The target is a DNA-binding transcriptional regulator of the ArsR family from Aquamicrobium.

Target sequence: MRAMKNILTEQAAAFLALTANSKRLEILSLLMREELSVNTLASLVGLSQSALSQHLAKLRCGGLVETRRERQTIYYSCNCRSVERLLCLMEDLFADRKAVRSLDTGT

Starting minibinder: SSPEEEEDALFAKWQKLYDGVLASIARADEEDVSPEELEAHRQAFLQKLEQMLAQGPPPEFRRDIEAQMAYLREAIRENRERMRRAAQ

A model of the two together, with the target as the first chain:
Amino acid sequence: MRAMKNILTEQAAAFLALTANSKRLEILSLLMREELSVNTLASLVGLSQSALSQHLAKLRCGGLVETRRERQTIYYSCNCRSVERLLCLMEDLFADRKAVRSLDTGT
Amino acid sequence: SSPEEEEDALFAKWQKLYDGVLASIARADEEDVSPEELEAHRQAFLQKLEQMLAQGPPPEFRRDIEAQMAYLREAIRENRERMRRAAQ
Repeated sequence: MRAMKNILTEQAAAFLALTANSKRLEILSLLMREELSVNTLASLVGLSQSALSQHLAKLRCGGLVETRRERQTIYYSCNCRSVERLLCLMEDLFADRKAVRSLDTGT
Repeated sequence: SSPEEEEDALFAKWQKLYDGVLASIARADEEDVSPEELEAHRQAFLQKLEQMLAQGPPPEFRRDIEAQMAYLREAIRENRERMRRAAQ
């Protein structure tokens, strides 16, 4: 019981650590929508290709993204159900809250 | 096995090796470790990348490996400057 509970929290912490970065969340959001090359991703998220490659390696080693090679181009995609659910949860928590950030109105 | 399967296997082997090193570099940058530990990690990563480059990586990886080595050299210089200032 205790060992199984500790394993679950470690797995959750590892998943959260992989996603606890604004650029990695942005990358995952783009890759959930379409397959993209490293060059295209770098332009979209405003990173050097070197910095982007480090983020992608973390995500791939964590099993959150997949690659496909076509000639000398590497394409990335994300079909991870856990990422999809996380991104949906983040949207639920924060998109509506943008309109209500003034809840500290002091009425 | 077909020539296509052998090429795919070689690519997959290099992709895994490359991803392992880059993920480690990124992890070291994001972890809360001492400057001395960070220096040691970066020197080891640099040496590993040099060894990989000497093995003749496919073109898909060679430029990226060189770019990561350039990043590490600059990061090492910056970290040493910080350690020098902290010692004053």

None of these binders has been made or assayed; all structures and effects on binding are predictions.

## Design 1: Q15V/L22R

Q15V/L22R gives a predicted loss, and the starting binder remains the parent sequence. In its first helix, Gln15 lies against target Arg60, and Leu22 rests on target Ser53, Gln54 and Ala57. The variant has no reliably modelled placement. Valine may fall short of Arg60, or arginine may fit poorly where a compact nonpolar group sat.

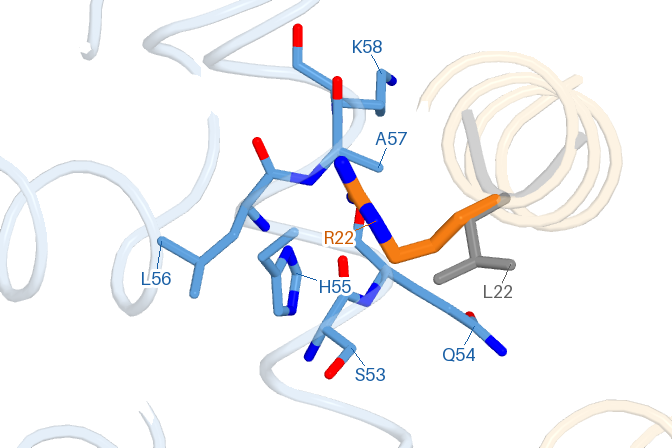
L22R, overlaid on the parent pose near target Ser53, Gln54 and Ala57, with the old side chain gray, the new one orange and target residues blue. In every panel, a dashed line is a polar contact in that particular model; some don't hold up in repeat predictions, and the text doesn't count them.

## Design 2: F11W/E30R

With F11W/E30R, the modelled interaction gets weaker. Binder Phe11 packs against target Arg69 and Ile74, while binder Glu30 forms salt bridges with target Arg24 and Lys58. The variant's position is uncertain, but an arginine facing basic residues should be repelled, and the larger tryptophan ring may add crowding.

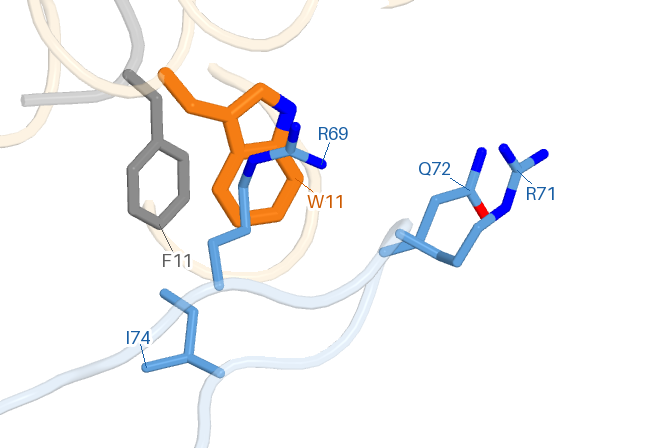
F11W beside target Arg69, Arg71, Gln72 and Ile74.

## Design 3: D8E

D8E leaves predicted binding essentially unchanged and is not retained. Binder Asp8 pairs with target Arg69, whereas the longer glutamate finds no lasting partner. Elsewhere, binder Glu60 gains contact with target Ile74, and binder Ala26 loses target Gln54. The missing salt bridge may matter little because the parent's Glu7 and Glu60 also pair with Arg69.

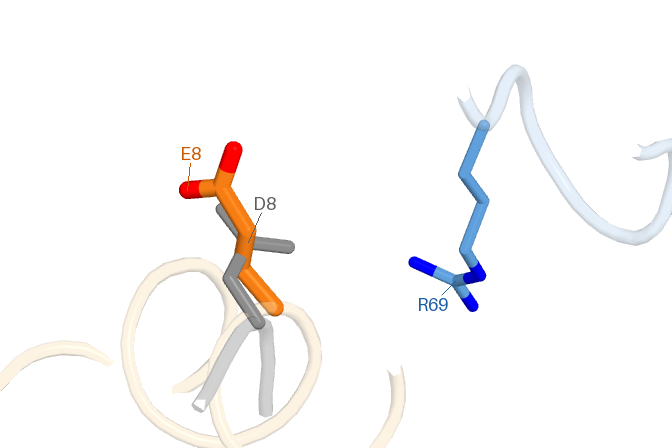
D8E near target Arg69.

## Design 4: Y18L/A26N

The Y18L/A26N variant is predicted to bind more weakly. In the parent sequence, Tyr18 only grazes target Ser53, and Ala26 sits against target Gln54 and Lys58. No dependable complex emerges for the variant. Removing the aromatic ring could disturb the binder's own packing, but its effect cannot be separated from that of the asparagine.

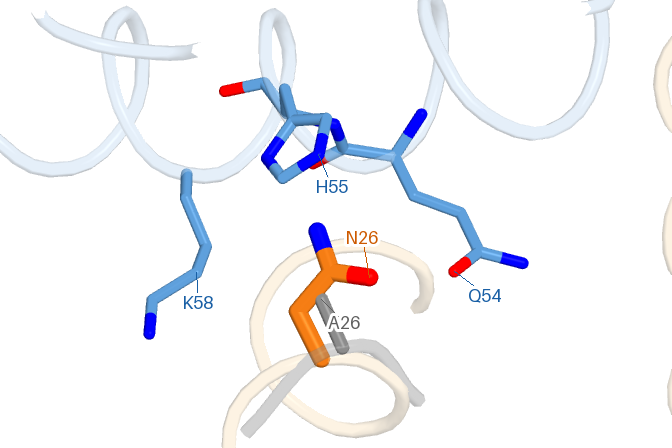
A26N, overlaid on the parent pose near target Gln54, His55 and Lys58.

## Design 5: A26L

On its own, A26L produces a predicted loss. The binder's alanine presents just a methyl group to target Gln54 and Lys58, and with leucine the binding geometry becomes uncertain. A larger hydrocarbon probably suits this site poorly, since it takes up space without offering hydrogen bonds to those polar neighbors.

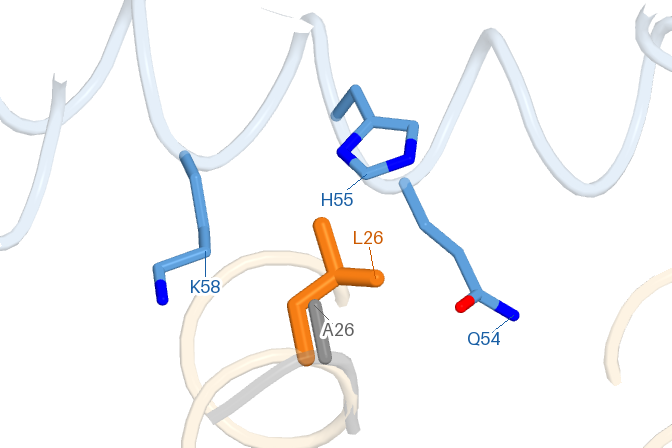
A26L, overlaid on the parent pose near target Gln54, His55 and Lys58.

## Design 6: D19Y/A26I

The modelled interaction also weakens with D19Y/A26I. Binder Asp19 lies against target Ala57 and Arg60 and forms a salt bridge with the arginine. Tyrosine removes that charge, while isoleucine puts another bulky hydrocarbon at binder position 26. Either could explain why the variant has no well-defined placement.

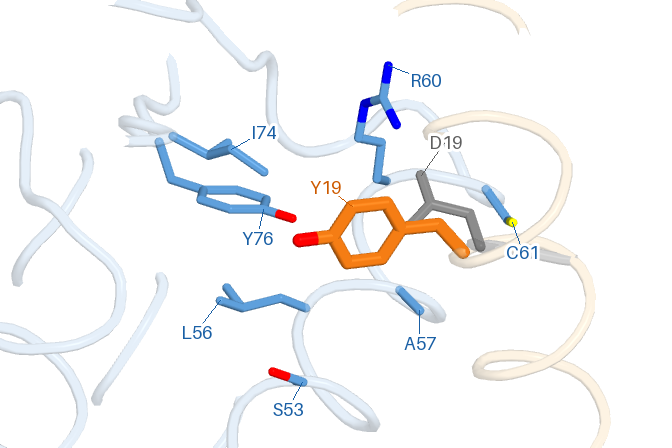
D19Y, overlaid on the parent pose near target Ala57, Arg60 and Cys61.

## Design 7: Q15E

Q15E is predicted to bind more weakly than the parent sequence. Binder Gln15 packs against target Arg60, so a glutamate of similar shape might seem a natural partner, yet the variant cannot be placed with confidence. The contacts do not explain this, though the added charge may be unwelcome beside binder Asp19, which already pairs with Arg60.

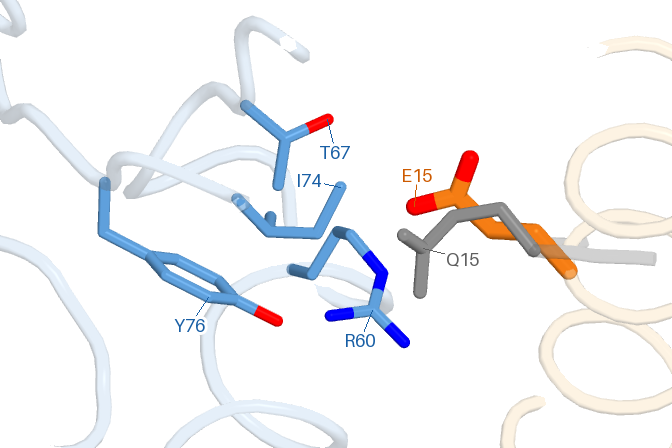
Q15E near target Arg60, Thr67, Ile74 and Tyr76.

## Design 8: F61I

F61I brings a predicted gain and becomes the parent sequence. Neither phenylalanine nor isoleucine at this site in the binder's third helix makes steady contact with the target. Elsewhere, binder Asp19 now meets target Cys61 and binder Tyr71 meets target Ser50, while binder Glu30 loses its salt bridge to target Arg24. The effect seems indirect, perhaps through adjusted packing of the binder's helices.

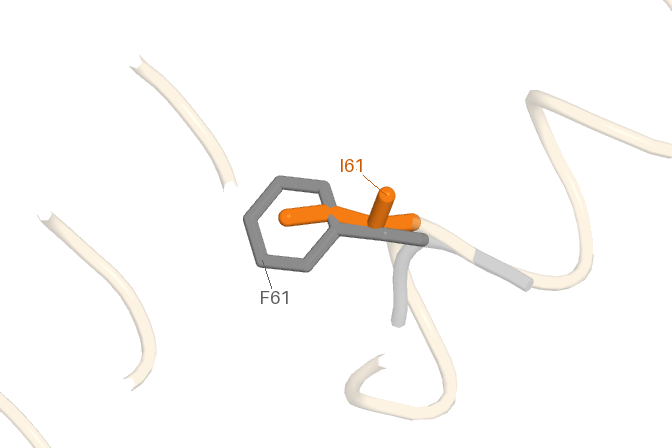
F61I, with no target residue close enough to be drawn.

## Design 9: R27D

With R27D, the modelled interaction gets stronger, and the substitution is kept. Binder Arg27 has no stable partner on the target; aspartate forms salt bridges with target Arg24 and Lys58 and a hydrogen bond with target Asn21. Reversing the charge probably turns repulsion from this basic patch into attraction. Target Lys58 also gains contact with binder Ala23 and a hydrogen bond to the backbone of binder Ile25, while giving up binder Glu30.

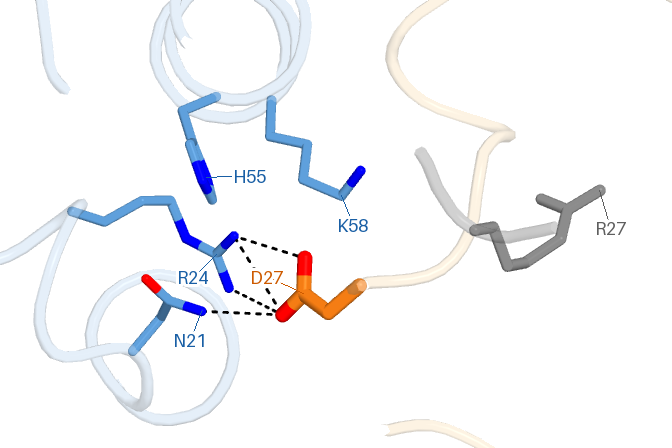
R27D near target Asn21, Arg24 and Lys58, with the old binder overlaid on the new pose.

## Design 10: F11I/Q68L

F11I/Q68L causes a large predicted loss. Gln68, in the binder's third helix, hydrogen-bonds to target Gln54 and to the backbone of target Ser50, which a leucine side chain cannot do. Isoleucine at binder position 11 also removes the flat ring lying against target Arg69 and Ile74. The variant's arrangement is unresolved, and both substitutions may contribute.

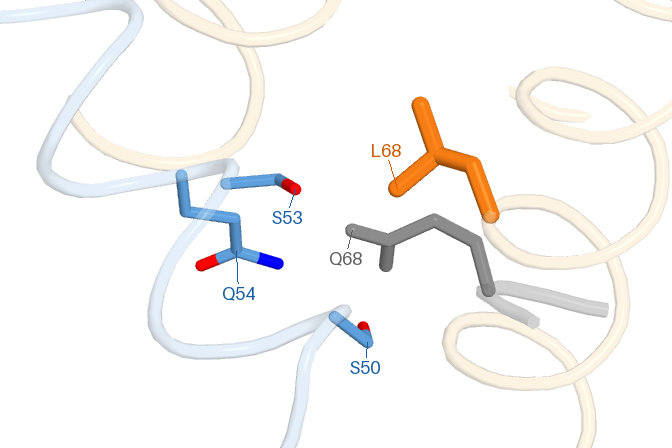
Q68L near target Ser50, Ser53 and Gln54.

## Design 11: A23V/A26N

A23V/A26N is predicted to bind more tightly and becomes the parent sequence. Binder Ala23 touches target Lys58 and Cys61, whereas valine rests on target Ala57 and Lys58. Binder Ala26 no longer has a steady contact, but asparagine packs against and hydrogen-bonds to target Gln54 and Lys58. In exchange, binder Ile25 loses its backbone hydrogen bond, and binder Asp27 releases target Asn21 and Arg24.

The small amide appears well matched to its polar neighbors, although the credit belongs to the pair. The predicted loss in design 4 may therefore reflect Y18L or the different parent sequence.

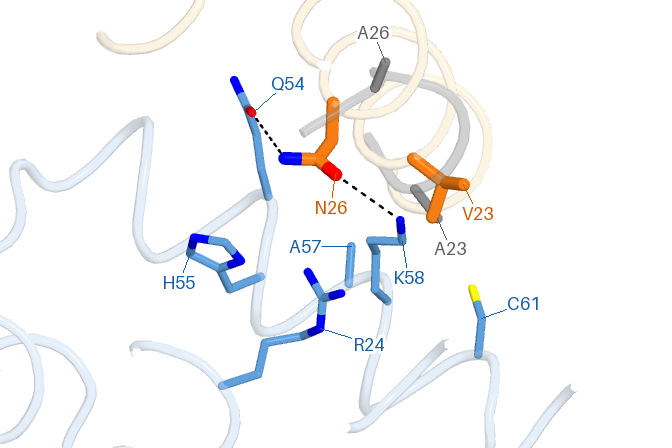
A23V/A26N near target Gln54, Ala57, Lys58 and Cys61.

## Design 12: D64S/Q68K

For D64S/Q68K, the modelled interaction gets much weaker. Binder Asp64 hydrogen-bonds to target Ser53, close to the bonds that binder Gln68 makes with target Ser50 and Gln54. Serine has less reach, and lysine can donate hydrogen bonds but cannot accept them. Disruption of this polar network is a plausible cause, though no trustworthy complex is available to show it.

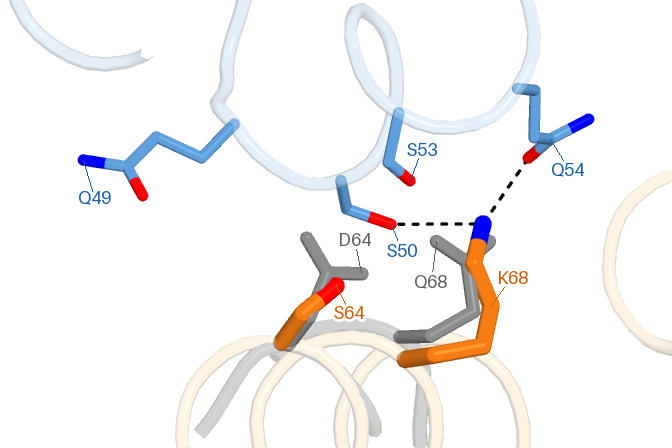
D64S/Q68K near target Gln49, Ser50, Ser53 and Gln54.

## Design 13: A67T/R82A

A predicted gain follows A67T/R82A, and both substitutions are carried forward. Binder Ala67 packs against target Gln49, while threonine only brushes target Gln49 and Ser50. Binder position 82 has no persistent target contact as either arginine or alanine. The contacts offer no clear explanation, although removing a positive charge could help against a basic target surface.

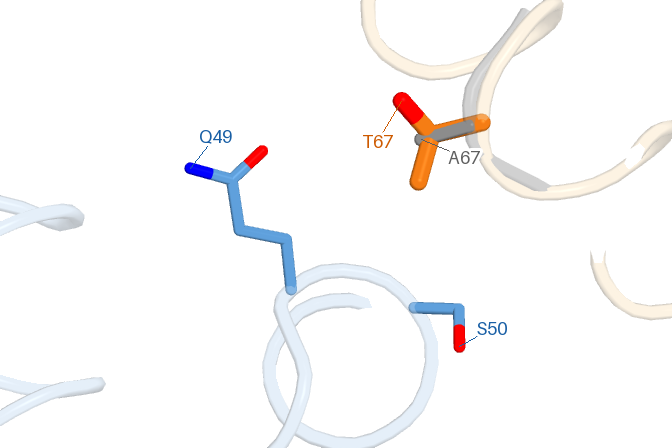
A67T near target Gln49 and Ser50.

## Design 14: E7D/L22F

The E7D/L22F variant is predicted to bind far more weakly and has no convincing placement. In the parent sequence, Glu7 forms a salt bridge with target Arg69, which the shorter aspartate may struggle to reach. Phenylalanine, meanwhile, may be too broad and rigid for the space binder Leu22 fills against target Ser53, Gln54 and Ala57.

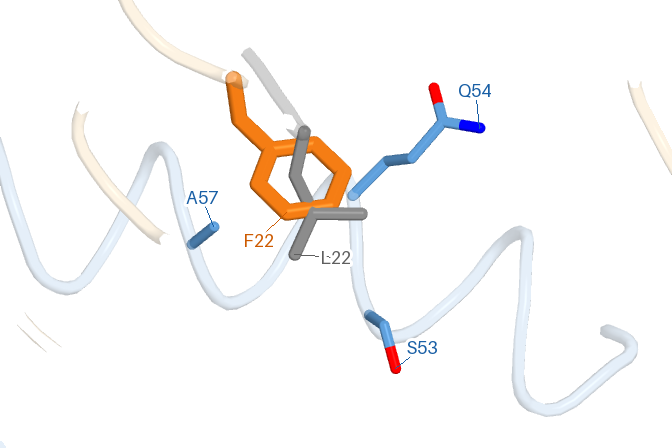
L22F near target Ser53, Gln54 and Ala57.

## Design 15: D8E/N26W

D8E/N26W results in a large predicted loss. This time, glutamate at binder position 8 preserves the salt bridge to target Arg69. Tryptophan at binder position 26 packs against target Gln54, His55 and Lys58 but lacks the asparagine's hydrogen bonds, and binder Leu22 loses contact with target Ser53 and Gln54. Since D8E alone was neutral in an earlier parent sequence, the likelier cause is the bulky ring holding the helix away from the target.

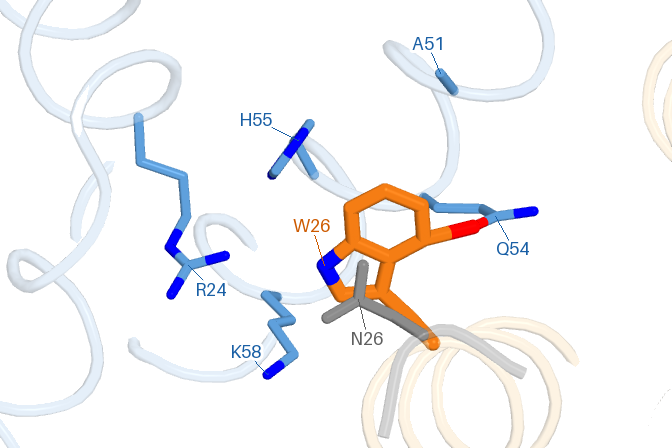
N26W near target Gln54, His55 and Lys58.

## Design 16: E7L/L22Y

With E7L/L22Y, predicted binding is much weaker, and the complex is again poorly defined. Leucine at binder position 7 cannot form the salt bridge to target Arg69, and tyrosine replaces binder Leu22 with a large ring beside target Ser53, Gln54 and Ala57. The result fits a need for charge at one site and compactness at the other, without isolating either.

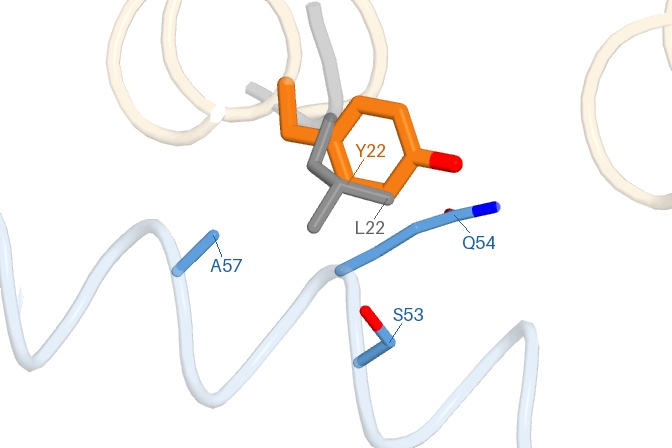
L22Y near target Ser53, Gln54 and Ala57.

## What the predictions favor

Design 13 is the best overall, carrying A23V/A26N/R27D/F61I/A67T/R82A. Its interface is confidently modelled, and it is predicted to bind far more tightly than the starting binder.

Final sequence: SSPEEEEDALFAKWQKLYDGVLVSINDADEEDVSPEELEAHRQAFLQKLEQMLAQGPPPEIRRDIETQMAYLREAIRENREAMRRAAQ

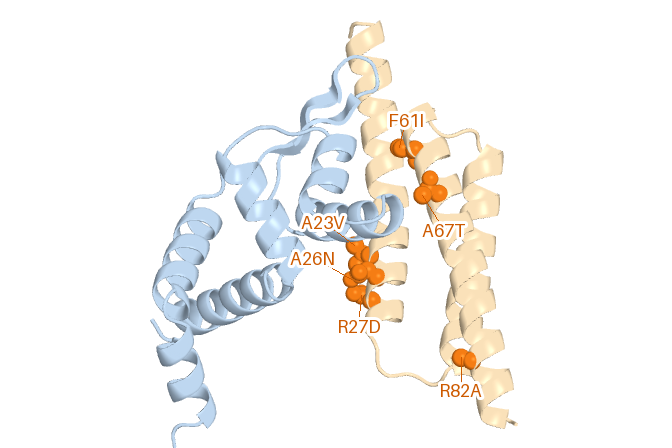
The final complex, with the target pale blue, the binder pale orange and the substituted side chains as orange spheres.

The predictions favor acidic side chains facing the target's basic ones. Binder Glu7, Asp8 and Glu60 pair with target Arg69, binder Asp19 with target Arg60, and binder Asp27 and Glu30 with target Lys58. Placement matters: binder position 15 does better as neutral glutamine than as glutamate, despite touching Arg60.

Between these charges, the models favor closely fitted nonpolar groups, with binder Phe11 on target Arg69 and Ile74, and binder Leu22 and Val23 around target Ala57. The polar stretch nearby is served by hydrogen bonds: binder Asn26 to target Gln54 and Lys58, binder Asp64 to target Ser53, and binder Gln68 to target Ser50 and Gln54. Away from the interface, isoleucine is preferred to phenylalanine at binder position 61.

The predictions argue against arginine at binder positions 27 and 30, large hydrophobic residues at 26, aromatic or charged replacements for Leu22, and the removal of hydrogen-bonding groups at 64 and 68. Apart from R27D and A26L, these cautions rest on paired substitutions and are correspondingly less certain.